The target was a DUF6415 family natural product biosynthesis protein from Streptomyces.

Target sequence: MTSTPPEAAATQGPDVPPDGDQRPVDVETIRASIAEAHRLRGLAATDAELLDVTAALRGHIAVLLPDVQAATDELWHGSLEWSRRSGRLSGIRAQCDQKVGAGKLASYVQVNQLQRDCEWLLTDYEARQK

Starting minibinder sequence: VSIPELFAPAEYINNRMENTEDTFDFLQELLEDLEDDDDDDDDDDDDDFIEEIYDYYRQLYRQRKILKKIYDKLLQQIVDLAN

This is the structural model for those sequences.
């Protein structure tokens, strides 16, 4: 009987806690961003909508990448699966690091590429949660 | 350099080539959407956007050729090591 009653967290303000490593991945928000990217493929998107979804997808990839990389690093490095996943992860990093291209077409292409990368990462993450 | 150490960069290049193919498909969808919007309407903004799509196609085609050369070289190195 040595437990200490905690009372610390009940009165925090509306701000999000800064320590994201202790939180589960917010799968629902990631799915919403992927769905928004699909919706914007209709060519009626504003520049602001494209910028917002791009930033969201990059943020989601940044959250998912370390987890998927760590799972990939656990594989035998002589295996074909390790090589395929390592190649895919390197491609995702390169895509995410690209500058936003000039013009509307470059924005649509970039959103499409980020959405596909984000969806692949999320699918891998979810497969390992269950 | 071992065979698995060559497969990872080859898979990276292959993934980049697959991304190029996906982008070709996406650009084709954009062109089809513009055609379904009654292309006999001579809208100057649509003509500029269509030309931009064709420029992007040409750019991707050149990039894919470079990636293919790199990929083939990596595969040849793997074959050489296996022998």
């Amino acid at each position: 009987m040595t437990s200490t009653p905690p009372e610390a967290a009940a009165t925090q303000g509306p701000d999000v806690p800064p320590d994201g490593d202790q939180r589960p991945v917010d799968v629902e928000t990631i799915r919403a961003s992927i769905a928004e990217a699909h919706r914007l493929r209709g060519l009626a998107a504003t520049d602001a909508e494209l910028l917002d979804v791009t930033a969201a997808l990059r943020g989601h990839i940044a959250v998912l990448l370390p987890d998927v990389q760590a799972a990939t690093d656990e594989l035998w490095h002589g295996s074909l699966e390790w090589s395929r996943r390592s190649g895919r992860l390197s491609g995702i990093r390169a895509q995410c690091d690209q500058k936003v291209g000039a013009g509307k077409l470059a924005s649509y292409v970039q959103v499409n590429q980020l959405q596909r990368d984000c969806e692949w990462l999320l699918t891998d993450y979810e497969a390992r949660q269950k | 350099v071992s065979i698995p150490e060559l497969f990872a960069p080859a898979e990276y290049i292959n993934n980049r080539m697959e991304n190029t193919e996906d982008t070709f498909d996406f650009l084709q969808e954009l062109l089809e959407d513009l055609e379904d919007d009654d292309d006999d309407d001579d809208d100057d903004d649509d003509d500029d956007f269509i030309e931009e799509i064709y420029d992007y196609y040409r750019q991707l085609y050149r990039q894919r050729k470079i990636l293919k050369k790199i990929y083939d070289k990596l595969l040849q190195q793997i074959v050489d090591l296996a022998n």

All structures and outcomes described here were computed, and none has been tested by experiment.

The Y12N mutant seemed to have a lower predicted affinity than its parent, the starting design. Tyr12, in the binder's first helix, had lain against Gly87, Ser90 and Gly91 of a target helix, whereas asparagine made no lasting contact. Glycines leave a helix surface open to a broad ring, and the short amide probably could not cover this patch.

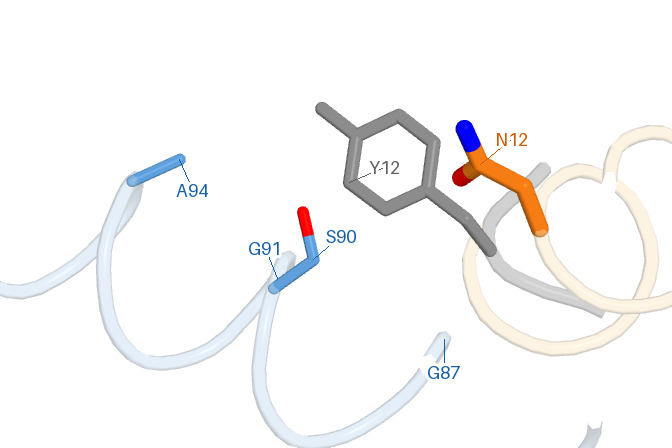
The Y12N substitution near target Gly87, Ser90, Gly91 and Ala94, with the old side chain in gray, the new one in orange and target residues in blue. The close-ups each come from a single predicted structure, whose polar contacts are dashed; the description keeps to bonds found in a majority of the models.

When I53E was assessed, the mutant was predicted to underperform the parent by a wide margin. Glutamate, like the isoleucine it replaced in the second helix, met target Leu105, but the binder shifted on the target. Binder Asp22 lost its salt bridge to target Arg116 and binder Thr23 its hydrogen bond to target Gln113, despite new contacts nearer the binder's N-terminus. A charge beside a hydrophobic leucine may have unsettled the arrangement.

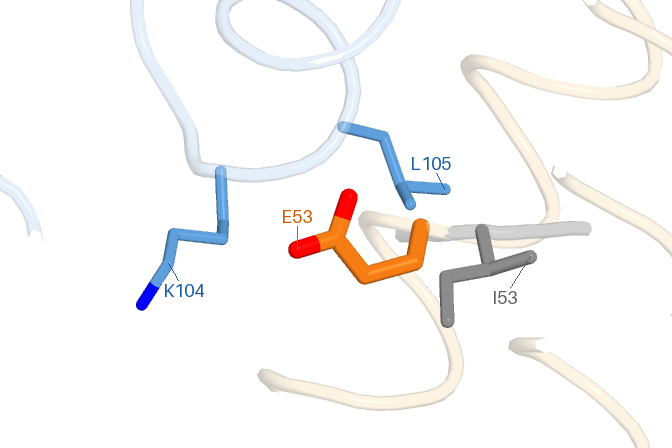
I53E near target Lys104 and Leu105, with the old binder superposed on the new pose.

Modelled engagement of the target persisted essentially unchanged with D33W. Asp33, in the first helix, had only grazed target Arg41, while tryptophan rested on Leu43 in a target loop. This added hydrophobic contact brought no evident benefit, and the starting design remained the parent.

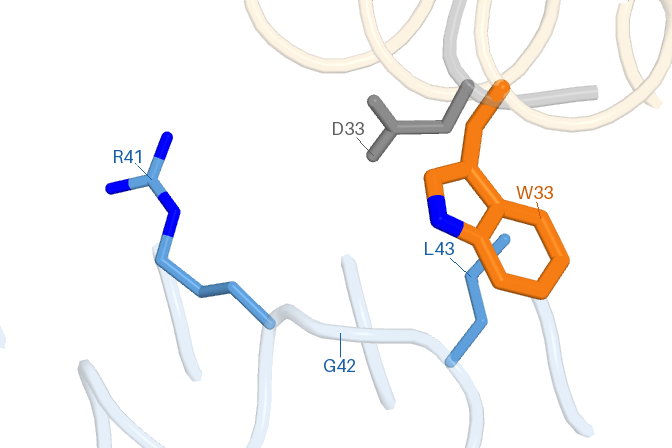
D33W beside target Arg41, Gly42 and Leu43.

The N15Y mutant showed a higher predicted affinity than the parent. Asn15, in the first helix, had touched only target Arg88. Tyrosine kept that contact, extended to target Gly91, Ile92 and Asp117, and formed a hydrogen bond with the aspartate. Binder Glu18 also gained a salt bridge to Arg88. The site appeared to suit a long ring with a polar tip, able to cover nonpolar surface and still reach a carboxylate. N15Y was carried forward.

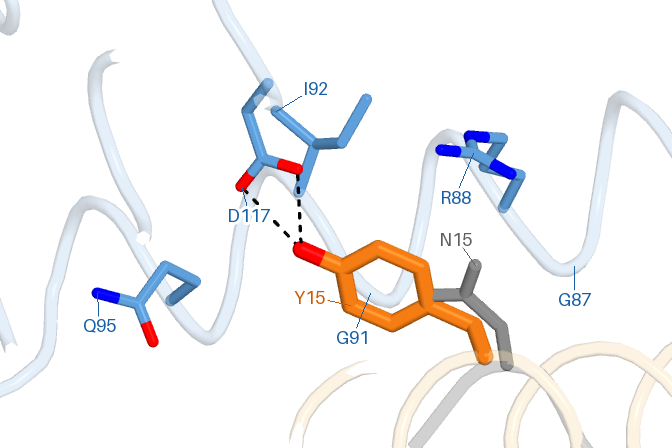
N15Y among target Gly87, Arg88, Gly91, Ile92, Gln95 and Asp117.

With A8F, the binder outperformed its parent in the predictions. Ala8, in the first helix, had scarcely reached the target, whereas phenylalanine settled against target Ser86, Gly87 and Ser90. Nearby, binder Pro4, Phe7 and Glu11 gained contacts with target Leu80, Arg84 and Arg88, respectively, although Glu11 left target Ser83. The gain could have come from the ring itself or from this adjustment of its neighbours. A8F/N15Y became the parent.

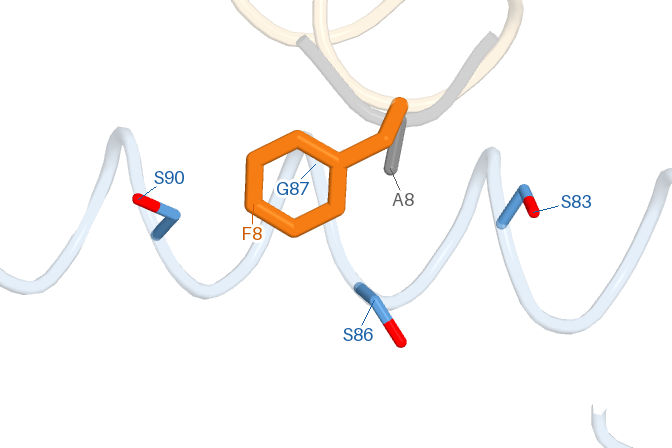
A8F against target Ser83, Ser86, Gly87 and Ser90.

Predicted engagement intensified with L30H. Leu30, further along the first helix, had contacted target Leu43. Histidine retained this contact, added target Gly42 and formed a hydrogen bond to the backbone of target Arg41. Binder Asp22 meanwhile exchanged its salt bridge with target Arg116 for one with Arg41, and binder Leu27 reached target Leu105. Where the target helix gives way to a loop, a ring that can also pair with exposed backbone plausibly fits better than a purely hydrocarbon side chain. The substitution was kept, making A8F/N15Y/L30H the parent.

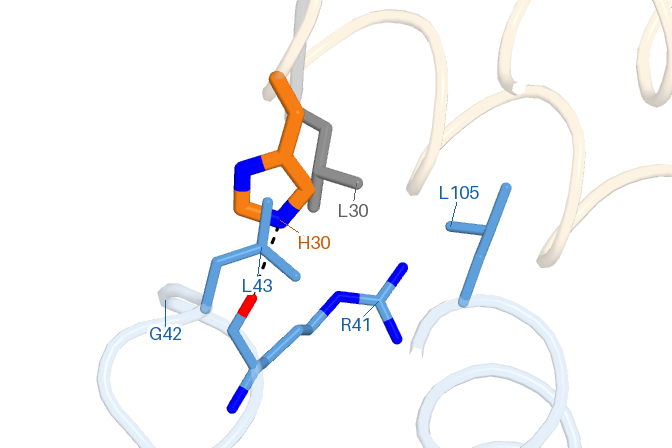
L30H with target Arg41, Gly42, Leu43 and Leu105.

The computed affinity of the P4L mutant was far lower than that of the parent. Pro4, at the beginning of the first helix, had lain against target Leu80 while its backbone formed a hydrogen bond with target Ser83. Leucine lost both interactions and touched Gly78 in a target loop instead. Further along, binder Glu18 lost its salt bridge to target Arg116 as binder Asp22 gained one. Proline's compact, rigid ring may have held this end of the helix in position, and the substitution was discarded.

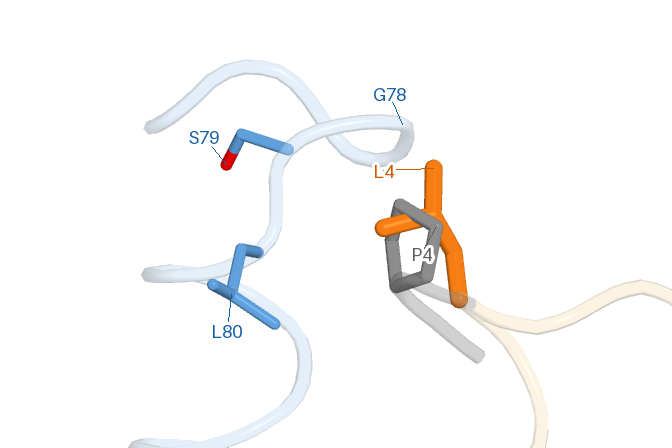
P4L near target Gly78, Ser79 and Leu80.

On assessment, T23S was predicted to perform much like the parent. Thr23, midway along the first helix, had rested on target Val109, while serine only brushed Val109 and Gln113. The threonine methyl group therefore seemed to contribute little, but with nothing gained, the parent was retained.

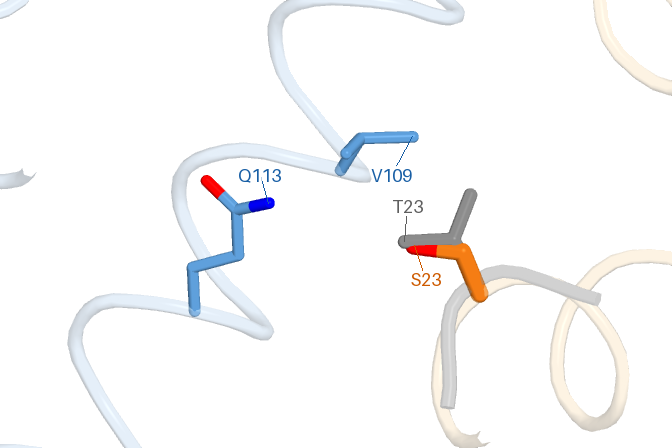
T23S facing target Val109 and Gln113.

Computed engagement waned sharply with F7M. Phe7, in the first helix, had contacted target Leu80 and Arg84, and methionine kept both while adding target Ser83. These local contacts did not explain the decline. A flat aromatic ring may sit against leucine and arginine more securely than a flexible chain does. Changes elsewhere may also have mattered, including the loss of the salt bridge from binder Glu18 to target Arg116 and of the contact between binder Asn19 and target Gln113.

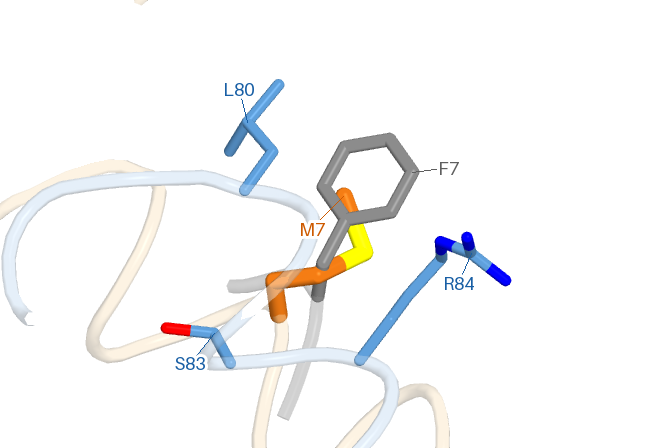
F7M beside target Leu80, Ser83 and Arg84.

The Y15I mutant appeared to have a much lower predicted affinity than the parent. Isoleucine still touched target Arg88 and Gly91, but gave up the tyrosine's contacts with target Ile92, Gln95 and Asp117, including the hydrogen bond. At a distance, binder His30 lost its hydrogen bond to the backbone of target Arg41. Since both polar asparagine and hydrophobic isoleucine fared worse than tyrosine, the site probably required reach, perhaps together with the terminal hydroxyl. Tyr15 was kept.

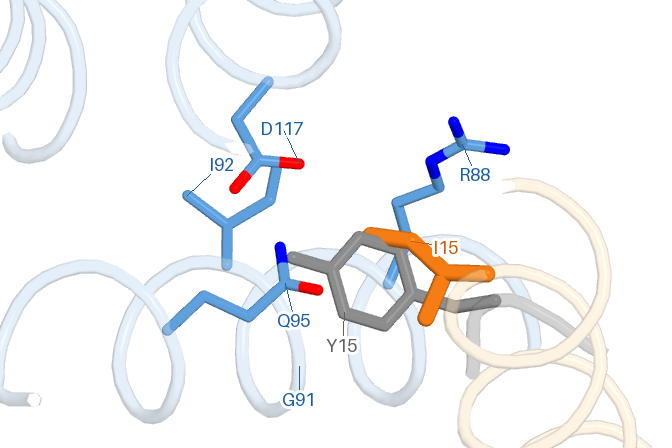
Y15I among target Arg88, Gly91, Ile92, Gln95 and Asp117.

When Y56M was modelled, the binder performed about as well as its parent. Methionine took over the contacts that Tyr56 had made from the second helix with target Leu105 and Val109, while binder Asp22 moved its salt bridge from target Arg41 to Arg116. This hydrophobic patch apparently accepted either an aromatic ring or a flexible nonpolar chain. The substitution was not adopted.

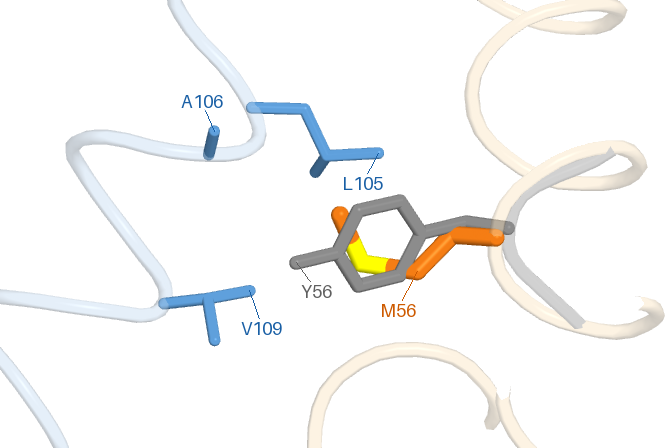
Y56M against target Leu105, Ala106 and Val109.

With E52K, predicted engagement remained about the same. Glu52, in the second helix, had leaned on target Leu105, which lysine hardly reached. Binder Leu34 also replaced binder Phe49 as a partner of target Leu43. Tolerance of a charge reversal suggested that position 52 was peripheral, and the parent again stayed in place.

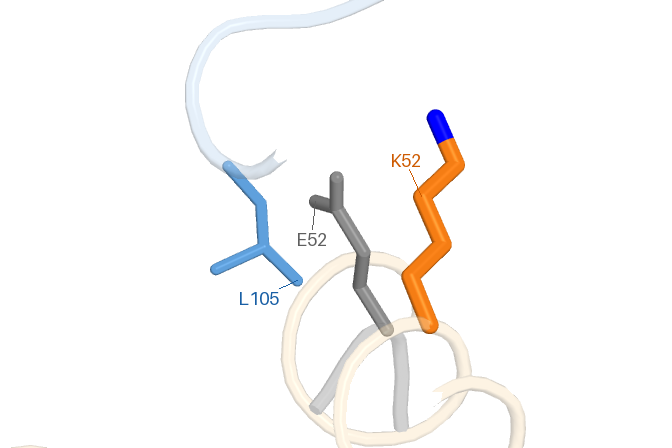
E52K near target Leu105.

The computed affinity of the F8N mutant was similar to that of the parent. In this background Phe8 had spanned target Ser83, Ser86, Gly87 and Ser90, whereas asparagine touched only Ser83. The contacts did not explain why so little was lost. A small neutral amide may be compatible with this serine-rich surface, and the earlier advantage over alanine could not be put down simply to aromatic bulk. Phe8 was retained.

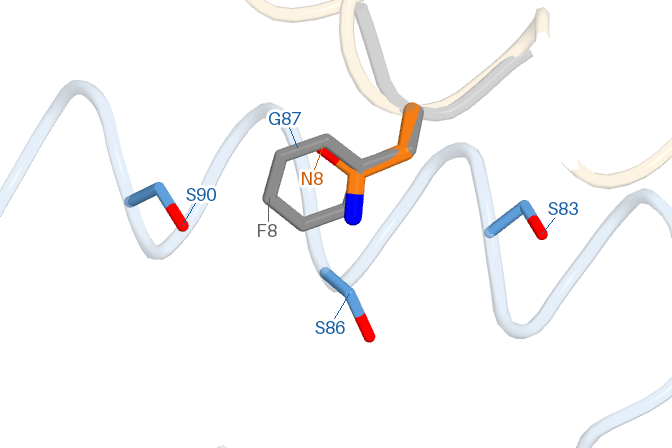
F8N beside target Ser83, Ser86, Gly87 and Ser90.

Assessed at the same position, F8R was predicted to fall far short of the parent. Arginine contacted target Ser83 and Ser86 but not Gly87 or Ser90. The salt bridges from binder Glu18 to target Arg116 and from binder Asp22 to target Arg41 disappeared, although Asp22 paired with Arg116 instead. Because asparagine had been tolerated with even less contact, reduced coverage was an unlikely cause. More plausibly, a long, positively charged side chain was unwelcome on a target helix that already carried Arg84 and Arg88.

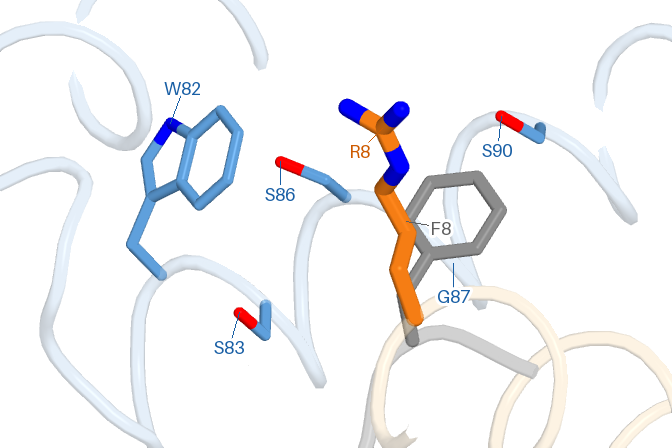
F8R near target Trp82, Ser83, Ser86, Gly87 and Ser90.

Modelled engagement weakened greatly with E18M. Glu18, in the first helix, had formed salt bridges with target Arg88 and Arg116, whereas uncharged methionine made only glancing contact with Arg88. Binder Glu11 also lost its salt bridge to Arg88, and binder Asp22 switched from target Arg41 to Arg116. The glutamate thus seemed central to a network of charge pairs that a neutral chain of similar length could not sustain, and it was left in place.

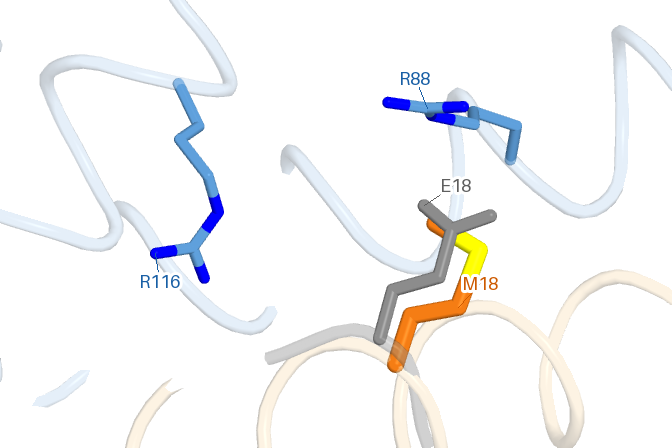
E18M near target Arg88 and Arg116.

The Y12S mutant had a far lower predicted affinity than the parent. Serine touched only target Gly87, leaving the Ser90 and Gly91 contacts of tyrosine unreplaced. As with asparagine in the starting background, a small polar side chain probably left too much of this shallow surface uncovered, and the substitution was rejected.

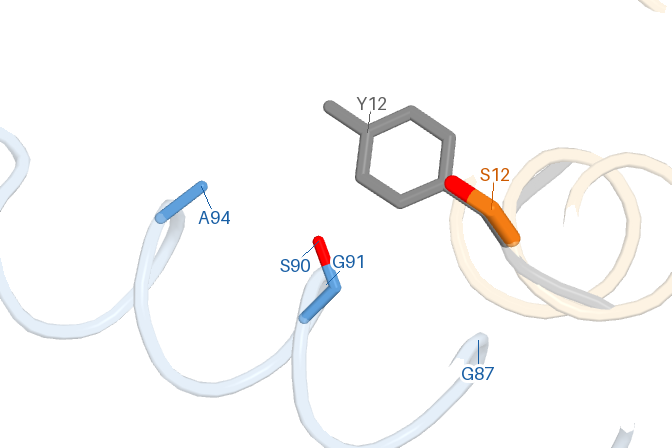
Y12S near target Gly87, Ser90, Gly91 and Ala94.

The best design overall was A8F/N15Y/L30H. It was predicted to bind far better than the starting design, and its interface was modelled with confidence.

Final sequence: VSIPELFFPAEYINYRMENTEDTFDFLQEHLEDLEDDDDDDDDDDDDDFIEEIYDYYRQLYRQRKILKKIYDKLLQQIVDLAN

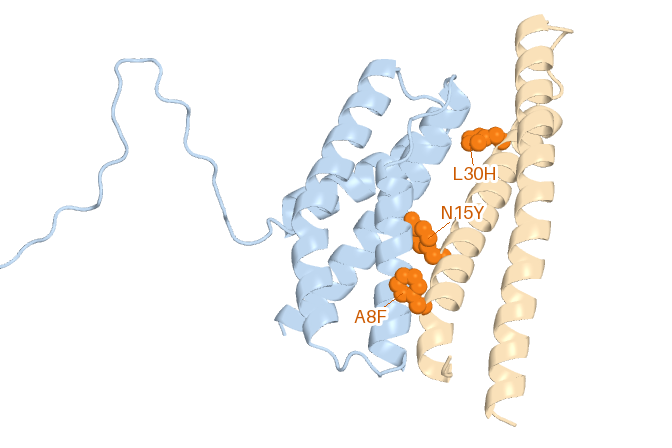
The final complex, with the target in pale blue, the binder in pale orange and the side chains that differ from the start as orange spheres.

Taken together, the predictions favored a binder whose first helix carried most of the interface. They favored tyrosine at binder position 12, over target Gly87, Ser90 and Gly91, and at position 15, where it reached target Asp117. Proline at position 4 and phenylalanine at position 7 suited the region around target Leu80, while position 8 accepted phenylalanine or asparagine. Glutamate at position 18 complemented target Arg88 and Arg116, flanked by the acidic binder residues Glu11 and Asp22, and histidine at position 30 paired with the backbone of target Arg41. In the second helix, nonpolar surface at positions 53 and 56 suited the target patch around Leu105 and Val109, whereas positions 23, 33 and 52 of the binder tolerated the substitutions tried. The changes to avoid, according to the predictions, were leucine at position 4, methionine at 7, arginine at 8, shorter side chains at 12 or 15, loss of the acid at 18, and a negative charge at 53.